# Editing a minibinder against TsaE

The target is the tRNA threonylcarbamoyladenosine biosynthesis protein TsaE, from a Gammaproteobacteria bacterium.

Target sequence: MSDLQLFLRDEAHTLAFGELLALAMCTNGSFTIKSDYLKNPEDVKILGGIIYLNGGLGAGKTTLTRGVMRGFGYEGAVKSPTYTIIEPYEFQKSQIYHFDLYRLAHAEEVEYLGAENYFLSENLCLIEWAEKGKGSIPSPDLVVNLSEQGEGRLIQCQDHSDKGLKIIQRIREKGRNL

Starting minibinder, 67 residues: MMSDAEIAAERRKLFDAHEAAVRELNEFQRNRGDSPEDDEREEELFAEVEQRSDDLFGFLIRQRSAQ

Backbone model:
């Protein structure tokens, strides 16, 4: 397994890493990505996958998600969907779902919300508090752990599938096709 | 003014240095004892991590602002 570990000093670093992750999701090797934003890319496809975001309250999970959405060109507010559980973000050719399972009483509530349609291979699912959904959500492709280190955060990305490994490899190789 | 190839090369260099520093710190933290010498070594490794993090993300953030 390929393990990626980085240190994020502050919110700006966490946002920047989220944007890097968004760029790593883009699979169109022949399309030029001119900036850290992807706006209305008709030919750009995403790798997709199930990504667990682990860490305590205030660890930066939602800030990381905001960085991802910013990387896809989303300009609106990004807040954890603590009460709505699932927040969809729709782009021309990609669907991204942000989950916050903190308030689940029972894992099967995820199934009740029709979550099977969100877990399609072409969709990106960013899941906070994934342990609350155990048994009712898929195994992850990638697990992202955020933990305190000094005044910042240690981020650890662990692959749990071939897709997860590909995501890590692409994070390291970002810019090779600029 | 850097070319696209030079930007990518610099990013890779900074990324690799940062990841290596974090790996070294984490390996030390797992294997250290309780001595004052180990406290001092950990501080040195963490300072390196902080610097490599600032180098990488400072570069990435500056590149975004130049657009």
């Amino acid at each position: 397994m390929s393990d990626l570990q980085l240190f994020l000093r502050d919110e700006a670093h966490t946002l920047a890493f989220g944007e890097l992750l968004a760029l790593a999701m883009c699979t169109n090797g022949s399309f030029t990505i001119k900036s850290d934003y992807l706006k209305n890319p008709e030919d750009v496809k995403i790798l997709g996958g199930i990504i667990y975001l682990n860490g305590g309250l205030g660890a930066g999970k939602t800030t990381l998600t905001r960085g991802v959405m910013r990387g896809f060109g989303y300009e609106g507010a990004v807040k954890s969907p603590t009460y709505t559980i699932i927040e969809p973000y729709e782009f021309q050719k990609s669907q991204i779902y942000h989950f916050d399972l903190y308030r689940l009483a029972h894992a099967e509530e995820v199934e009740y919300l029709g979550a099977e349609n969100y877990f399609l291979s072409e969709n990106l699912c960013l899941i906070e508090w994934a342990e609350k959904g155990k048994g009712s959500i898929p195994s992850p492709d990638l697990v992202v752990n955020l933990s305190e280190q000094g005044e910042g955060r240690l981020i650890q990305c662990q692959d749990h599938s071939d897709k997860g490994l590909k995501i890590i490899q692409r994070i390291r190789e970002k810019g090779r096709n600029l | 003014m850097m070319s696209d190839a030079e930007i990518a090369a610099e990013r890779r260099k900074l990324f690799d240095a940062h990841e290596a520093a974090v790996r070294e710190l984490n390996e030390f933290q797992r294997n250290r004892g309780d001595s004052p010498e180990d406290d001092e070594r950990e501080e040195e490794l963490f300072a390196e991590v902080e610097q490599r993090s600032d180098d990488l993300f400072g570069f990435l953030i500056r590149q975004r602002s130049a657009q």

The binder lays two helices across a target strand that includes Leu4, Gln5, Leu6, Phe7 and Leu8. Its first helix also reaches the target's basic patch of Arg172, Lys174 and Arg176. Its second meets target Arg9 and the target helix carrying His13, Ala16, Phe17 and Glu19.

Every structure here is predicted, and every outcome is inferred from those predictions rather than measured. Each trial edits the best binder so far, called the parent, and is compared with it.

## Trial 1: p.Arg12Thr and p.Leu25Phe

Q: Do p.Arg12Thr and p.Leu25Phe together favour or disfavour binding?

A: They are predicted to favour it. In the first helix, binder Arg12 sits near the like charge of target Arg176, whereas Thr12 rests against that residue and hydrogen-bonds to its backbone. Binder Asp16 also gains a salt bridge to it. Further along, binder Phe25 leans on target Gln149, which leucine only grazes. Less repulsion and fuller packing may both help, but neither edit is tested alone. Both are carried forward.

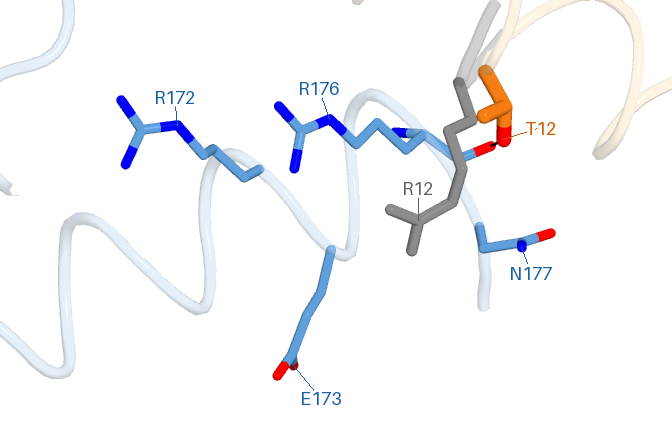
The p.Arg12Thr edit, with the old side chain in gray, the new one in orange, and target Arg172, Glu173, Arg176 and Asn177 in blue. In every panel, a dashed line is a polar contact in that particular model; the text goes by what most predictions agree on, which may be fewer bonds.

## Trial 2: p.Met2Thr and p.Glu19Trp

Q: What's the binding outcome of p.Met2Thr with p.Glu19Trp?

A: A large predicted reduction. Binder position 2, in a loop, makes no lasting contact either way. In the first helix, binder Glu19 touches target Leu4 and forms salt bridges with target Arg172 and Arg176. Tryptophan lies against target Leu4, Gln5 and Arg172 but offers no charge. The lost bridges are the likelier cause, though the edits are not separated. The parent stays.

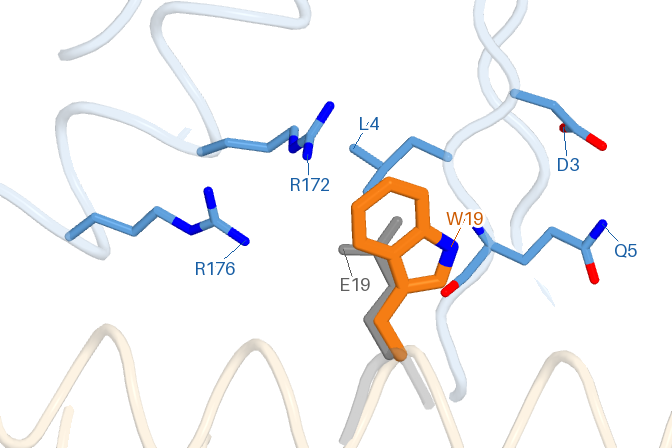
The p.Glu19Trp edit beside target Leu4, Gln5, Arg172 and Arg176.

## Trial 3: p.Asn26Thr

Q: Is binding tighter, looser or the same with p.Asn26Thr?

A: Tighter, by prediction. At this first-helix position, both side chains hydrogen-bond to target Gln5, but threonine also meets target Leu154. Its methyl group plausibly adds hydrophobic contact while its hydroxyl does the polar work. The edit is kept, although binder Glu19 loses its bridge to target Arg176.

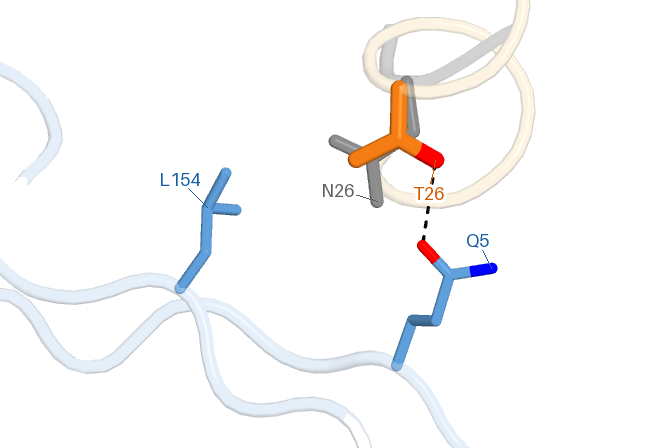
The p.Asn26Thr edit with target Gln5 and Leu154.

## Trial 4: p.Glu19Lys

Q: Does p.Glu19Lys favour or disfavour binding?

A: It strongly disfavours binding in the model. Lysine still touches target Leu4, but the salt bridge to target Arg172 gives way to two neighbouring positive charges. Turning attraction into repulsion probably explains the drop, and the edit is discarded.

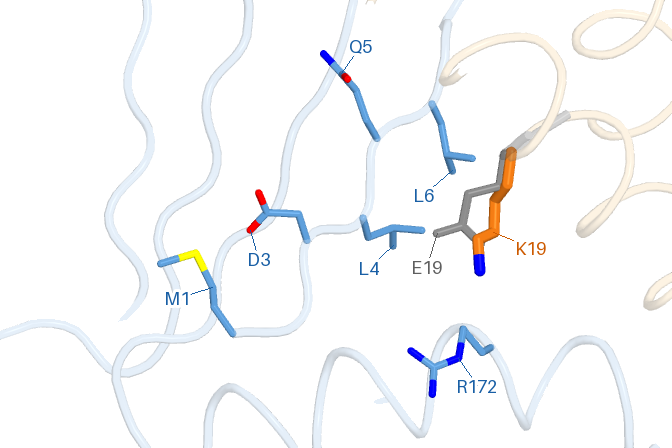
The p.Glu19Lys edit near target Asp3, Leu4 and Arg172.

## Trial 5: p.Leu60Glu

Q: What happens to binding with p.Leu60Glu?

A: A predicted reduction. Binder Leu60, in the second helix, makes a hydrophobic contact with target Ile33. Glutamate gives that up and merely brushes target Gly175, while binder Phe15 loses contact with target Leu6. A carboxylate seems a poor substitute for nonpolar packing here, and the parent stays.

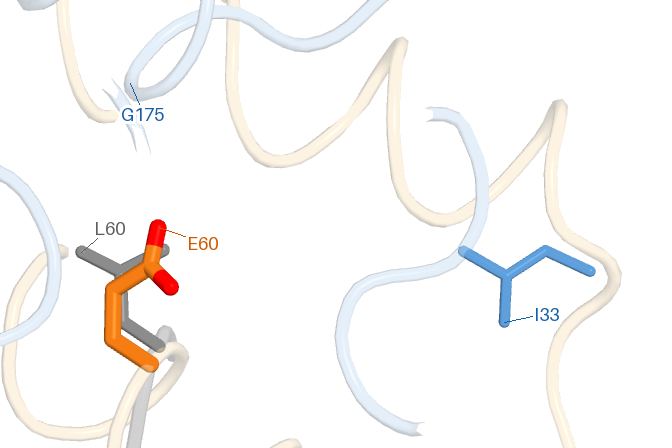
The p.Leu60Glu edit with target Ile33 and Gly175.

## Trial 6: p.Gln67Ile

Q: What's the verdict on p.Gln67Ile: tighter, looser or the same?

A: About the same, as computed. Gln67, the binder's last residue, rests on target Lys34. Isoleucine finds no stable partner, though binder Arg64 picks up target Ile33. This terminal loop position appears to contribute little, and the edit is not kept.

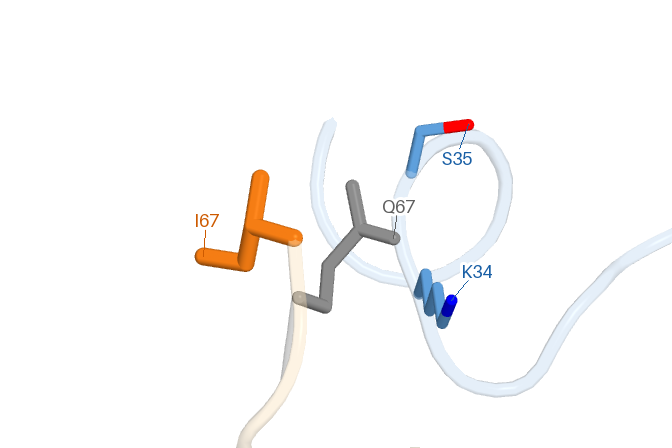
The p.Gln67Ile edit near target Lys34 and Ser35.

## Trial 7: p.Glu19Arg

Q: Does p.Glu19Arg work for or against binding?

A: Strongly against, the prediction says. Arginine lies against target Leu4 and Arg172, but it brings a positive charge to the latter where glutamate makes a salt bridge. The extra packing apparently cannot repay that reversal. The parent stays.

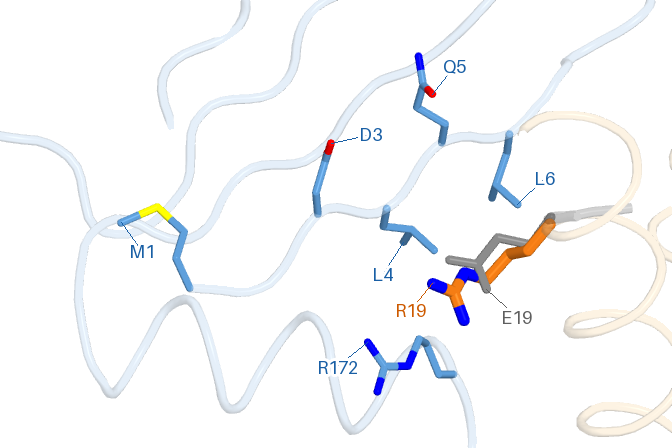
The p.Glu19Arg edit beside target Asp3, Leu4 and Arg172.

## Trial 8: p.Gln67Arg

Q: What's the binding outcome of p.Gln67Arg?

A: No meaningful shift is predicted. The binder's end trades contact with target Lys34 for target Tyr37, and binder Arg11 stops leaning on target Arg176. With polar, hydrophobic and charged side chains faring alike, binder position 67 looks tolerant. Glutamine stays.

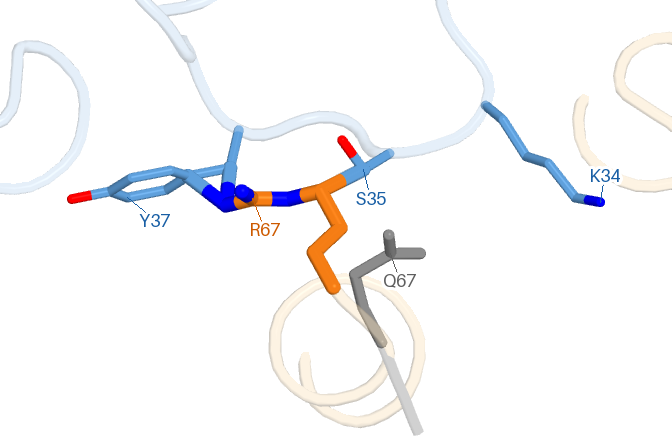
The p.Gln67Arg edit with target Lys34, Ser35 and Tyr37.

## Trial 9: p.Ser53Ala

Q: Does p.Ser53Ala leave binding tighter, looser or the same?

A: Tighter in the model. Binder Ser53, in the second helix, sits against target Phe7 and hydrogen-bonds to its backbone and to target His13. Alanine keeps only the packing, so the contacts alone do not explain the gain. Alanine does suit helices, and a hydroxyl can cost more to strip of water than its bonds return. The edit is carried forward.

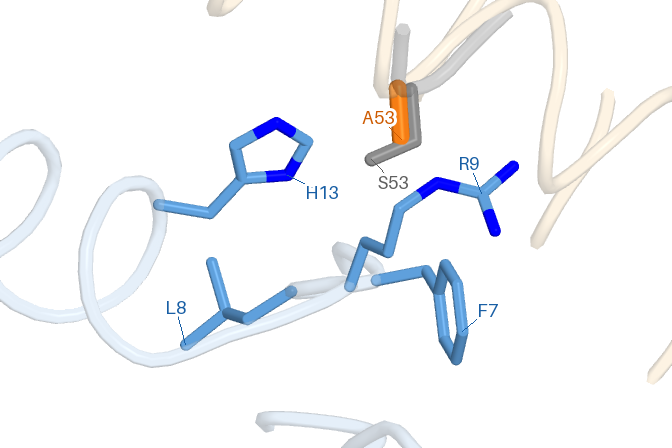
The p.Ser53Ala edit among target Phe7, Leu8, Arg9 and His13.

## Trial 10: p.Ala53Lys

Q: Is binding favoured or disfavoured by p.Ala53Lys?

A: It is predicted to be strongly disfavoured. Alanine fits against target Phe7, whereas the lysine variant cannot be placed reliably on the target, leaving no new contacts to read. A long, charged side chain probably lacks room so close to the strand. Alanine stays.

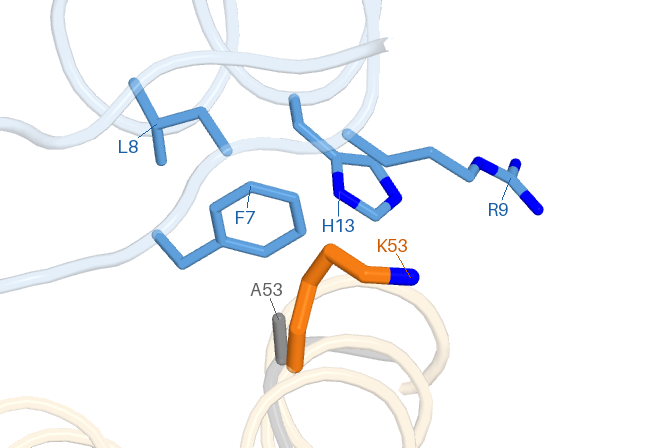
The p.Ala53Lys edit with target Phe7, Leu8, Arg9 and His13.

## Trial 11: p.Glu19Lys

Q: What does p.Glu19Lys do to binding now that the parent carries Ala53?

A: It again brings a large predicted reduction. Lysine keeps contact with target Leu4 but loses the bridge to target Arg172. Binder Phe15 also parts from target Gly175 and Arg176, and binder Asp16 loses its salt bridge, suggesting that the disturbance spreads. The edit is discarded.

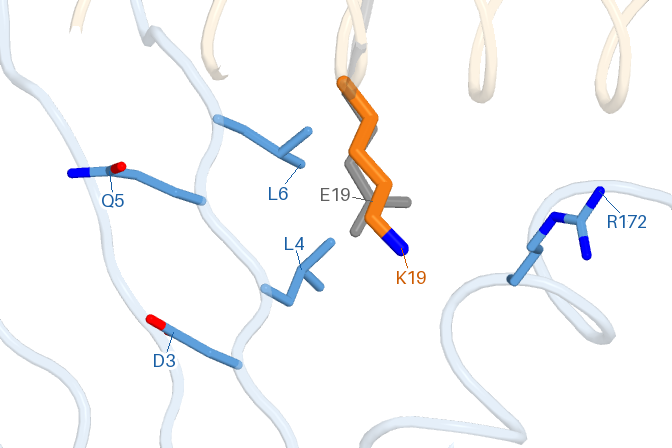
The p.Glu19Lys edit near target Leu4, Gln5 and Arg172.

## Trial 12: p.Phe57Tyr and p.Arg64Leu

Q: What's the verdict on p.Phe57Tyr with p.Arg64Leu: tighter, looser or the same?

A: Much looser, by prediction. In the parent's second helix, Phe57 nestles among target Leu8, His13, Ala16 and Phe17, and binder Arg64 forms a salt bridge with target Glu19. The variant has no trustworthy bound arrangement. A hydroxyl in a largely nonpolar pocket could hurt, as could removing the charge, but this trial cannot tell them apart. Neither edit is kept.

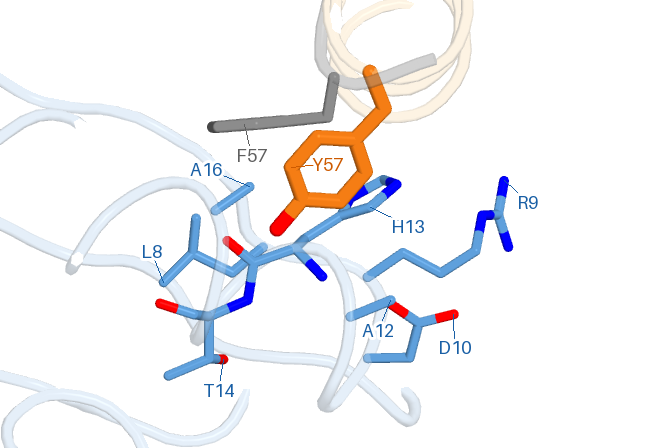
The p.Phe57Tyr edit, laid onto the parent's pose, with target Leu8, Ala12, His13 and Ala16.

## Trial 13: p.His18Phe and p.Arg30Lys

Q: Do p.His18Phe and p.Arg30Lys favour or disfavour binding?

A: Together they strongly disfavour modelled binding. Both lie in the first helix, where position 30 has no consistent target partner before or after. Binder Phe18 covers target Leu6 and Phe7 as histidine does, but cannot hydrogen-bond to the latter's backbone. Binder Arg11 also loses contacts with target Gly175, Arg176 and Asn177. The missing histidine bond is a plausible cause, though not an isolated one. The parent stays.

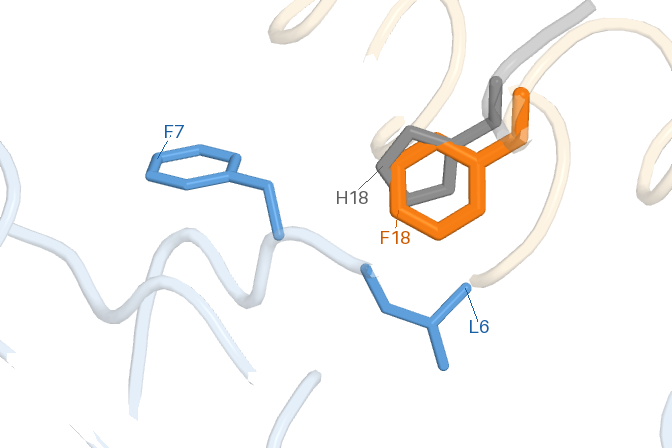
The p.His18Phe edit beside target Leu6 and Phe7.

## Trial 14: p.Phe57Leu

Q: What's the binding outcome of p.Phe57Leu?

A: A large computed reduction. Leucine retains target His13 but no longer reaches target Leu8, Ala16 or Phe17, and binder Ala53 comes away from target Phe7. Being hydrophobic seems insufficient without the bulk to fill this pocket. The edit is discarded.

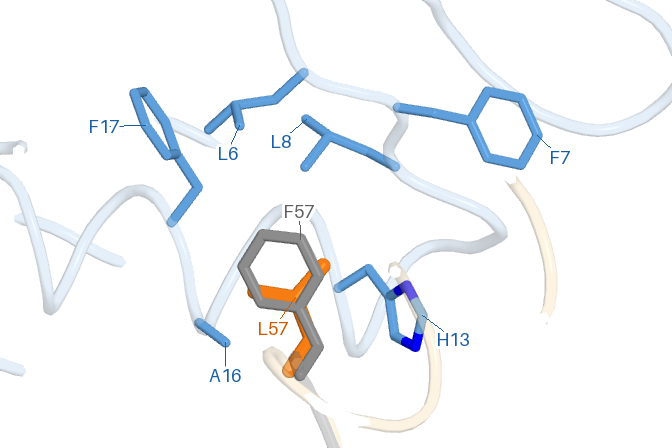
The p.Phe57Leu edit among target Leu8, His13, Ala16 and Phe17.

## Trial 15: p.Arg11Leu and p.Phe57Trp

Q: Is binding tighter, looser or the same with p.Arg11Leu and p.Phe57Trp?

A: It is predicted to be about the same. Tryptophan keeps phenylalanine's partners, adds target Leu6 and Leu20, and hydrogen-bonds to the backbone of target Phe7. In the first helix, binder Leu11 touches target Ile33 and Arg176 but lacks arginine's hydrogen bonds to the backbone of target Lys174 and Gly175. A gain may cancel a loss, or both edits may be neutral. Neither is carried forward.

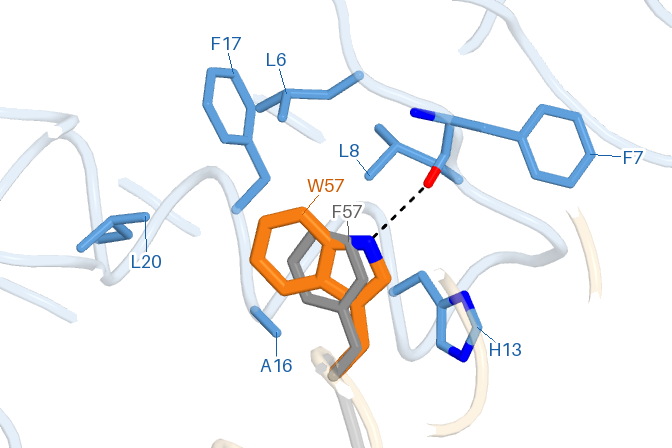
The p.Phe57Trp edit with target Leu6, Phe7, Leu8, His13, Ala16, Phe17 and Leu20.

## Trial 16: p.Asp16Met

Q: Does p.Asp16Met help or hinder binding?

A: It is expected to hinder binding. Methionine replaces this first-helix salt bridge to target Arg176 with simple packing, and binder Arg11 loses its hydrogen bonds to the target backbone. Binder Glu19 gains a bridge to target Arg176, apparently without making up the difference. Aspartate stays.

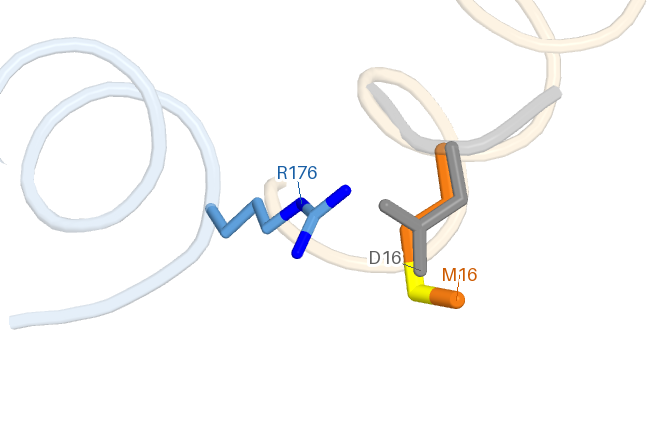
The p.Asp16Met edit beside target Arg176.

## Trial 17: p.Arg64Met

Q: How does binding change with p.Arg64Met?

A: A reduction is predicted. Methionine rests on target Ala16 and Glu19 and removes a like charge near target Arg70, but forfeits the salt bridge to target Glu19. Distant polar contacts from binder Arg11 and Arg23 disappear too. The bridge seems worth more than the added packing, and the parent stays.

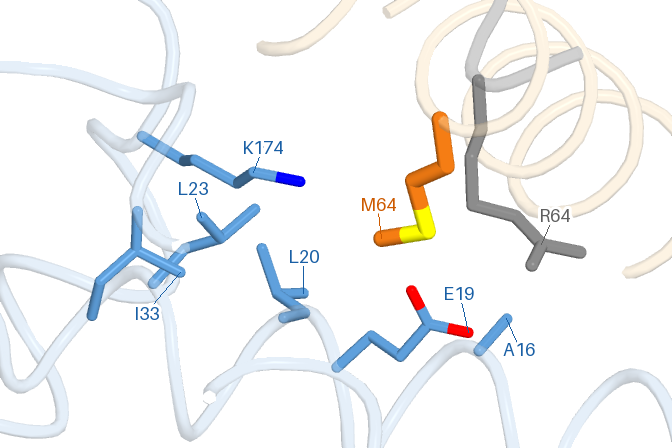
The p.Arg64Met edit near target Ala16, Glu19, Leu20 and Ile33.

## Trial 18: p.Glu19Asn

Q: What's the verdict on p.Glu19Asn: tighter, looser or the same?

A: Much looser in the model. Asparagine hydrogen-bonds to the backbone of target Gln5 but loses both target Leu4 and the bridge to target Arg172. Binder Arg11 also sheds its bonds to the target backbone. Since a neutral replacement fares badly too, avoiding repulsion appears insufficient, and glutamate's attraction probably matters in itself. The edit is discarded.

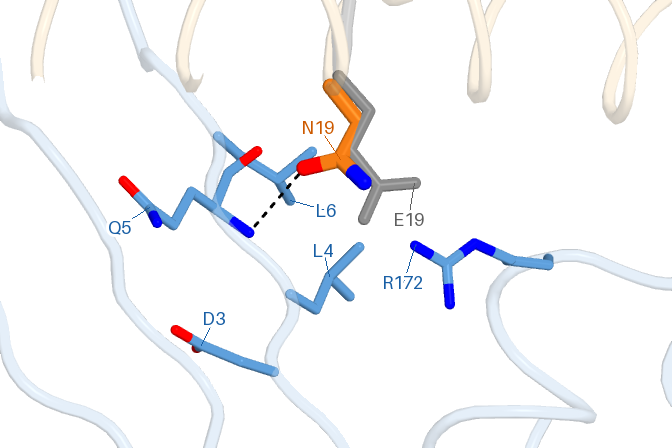
The p.Glu19Asn edit with target Leu4, Gln5 and Arg172.

## The resulting design

The best design comes from trial 9 and carries p.Arg12Thr, p.Leu25Phe, p.Asn26Thr and p.Ser53Ala. It is predicted to bind far better than the start, with a confidently modelled interface.

Final sequence: MMSDAEIAAERTKLFDAHEAAVREFTEFQRNRGDSPEDDEREEELFAEVEQRADDLFGFLIRQRSAQ

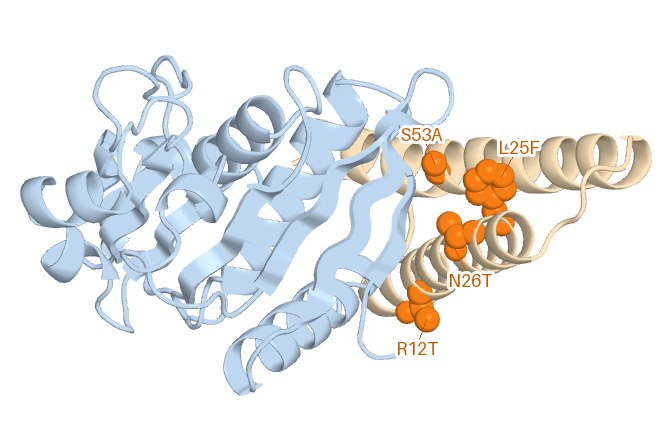
The whole final complex, with the target in pale blue, the binder in pale orange, and side chains that differ from the start as orange spheres.

## What this target wants from a binder

Facing the target's basic patch, the predictions favour acids: binder Glu19 for target Arg172, and binder Asp16 for target Arg176. Every variant that replaces binder Glu19 fares far worse. Binder Thr12 and Phe25 are favoured as a pair.

Along the target strand, the models favour close packing with selected hydrogen bonds: threonine at binder position 26, a small alanine at 53, and probably histidine at 18. Binder Phe15, Val22, Phe46 and Val49 add nonpolar contact, and binder Glu50 and Asp54 pair with target Arg9, though no trial edits these.

Further along the binder's second helix, the predictions favour an aromatic ring at 57 (phenylalanine, or possibly tryptophan), a nonpolar leucine at 60, and arginine at 64 opposite target Glu19. Position 67 appears to matter little. They argue against a positive or neutral residue at binder position 19, a long charged one at 53, a smaller one at 57, an acid at 60, and trading the salt bridges at 16 or 64 for packing alone.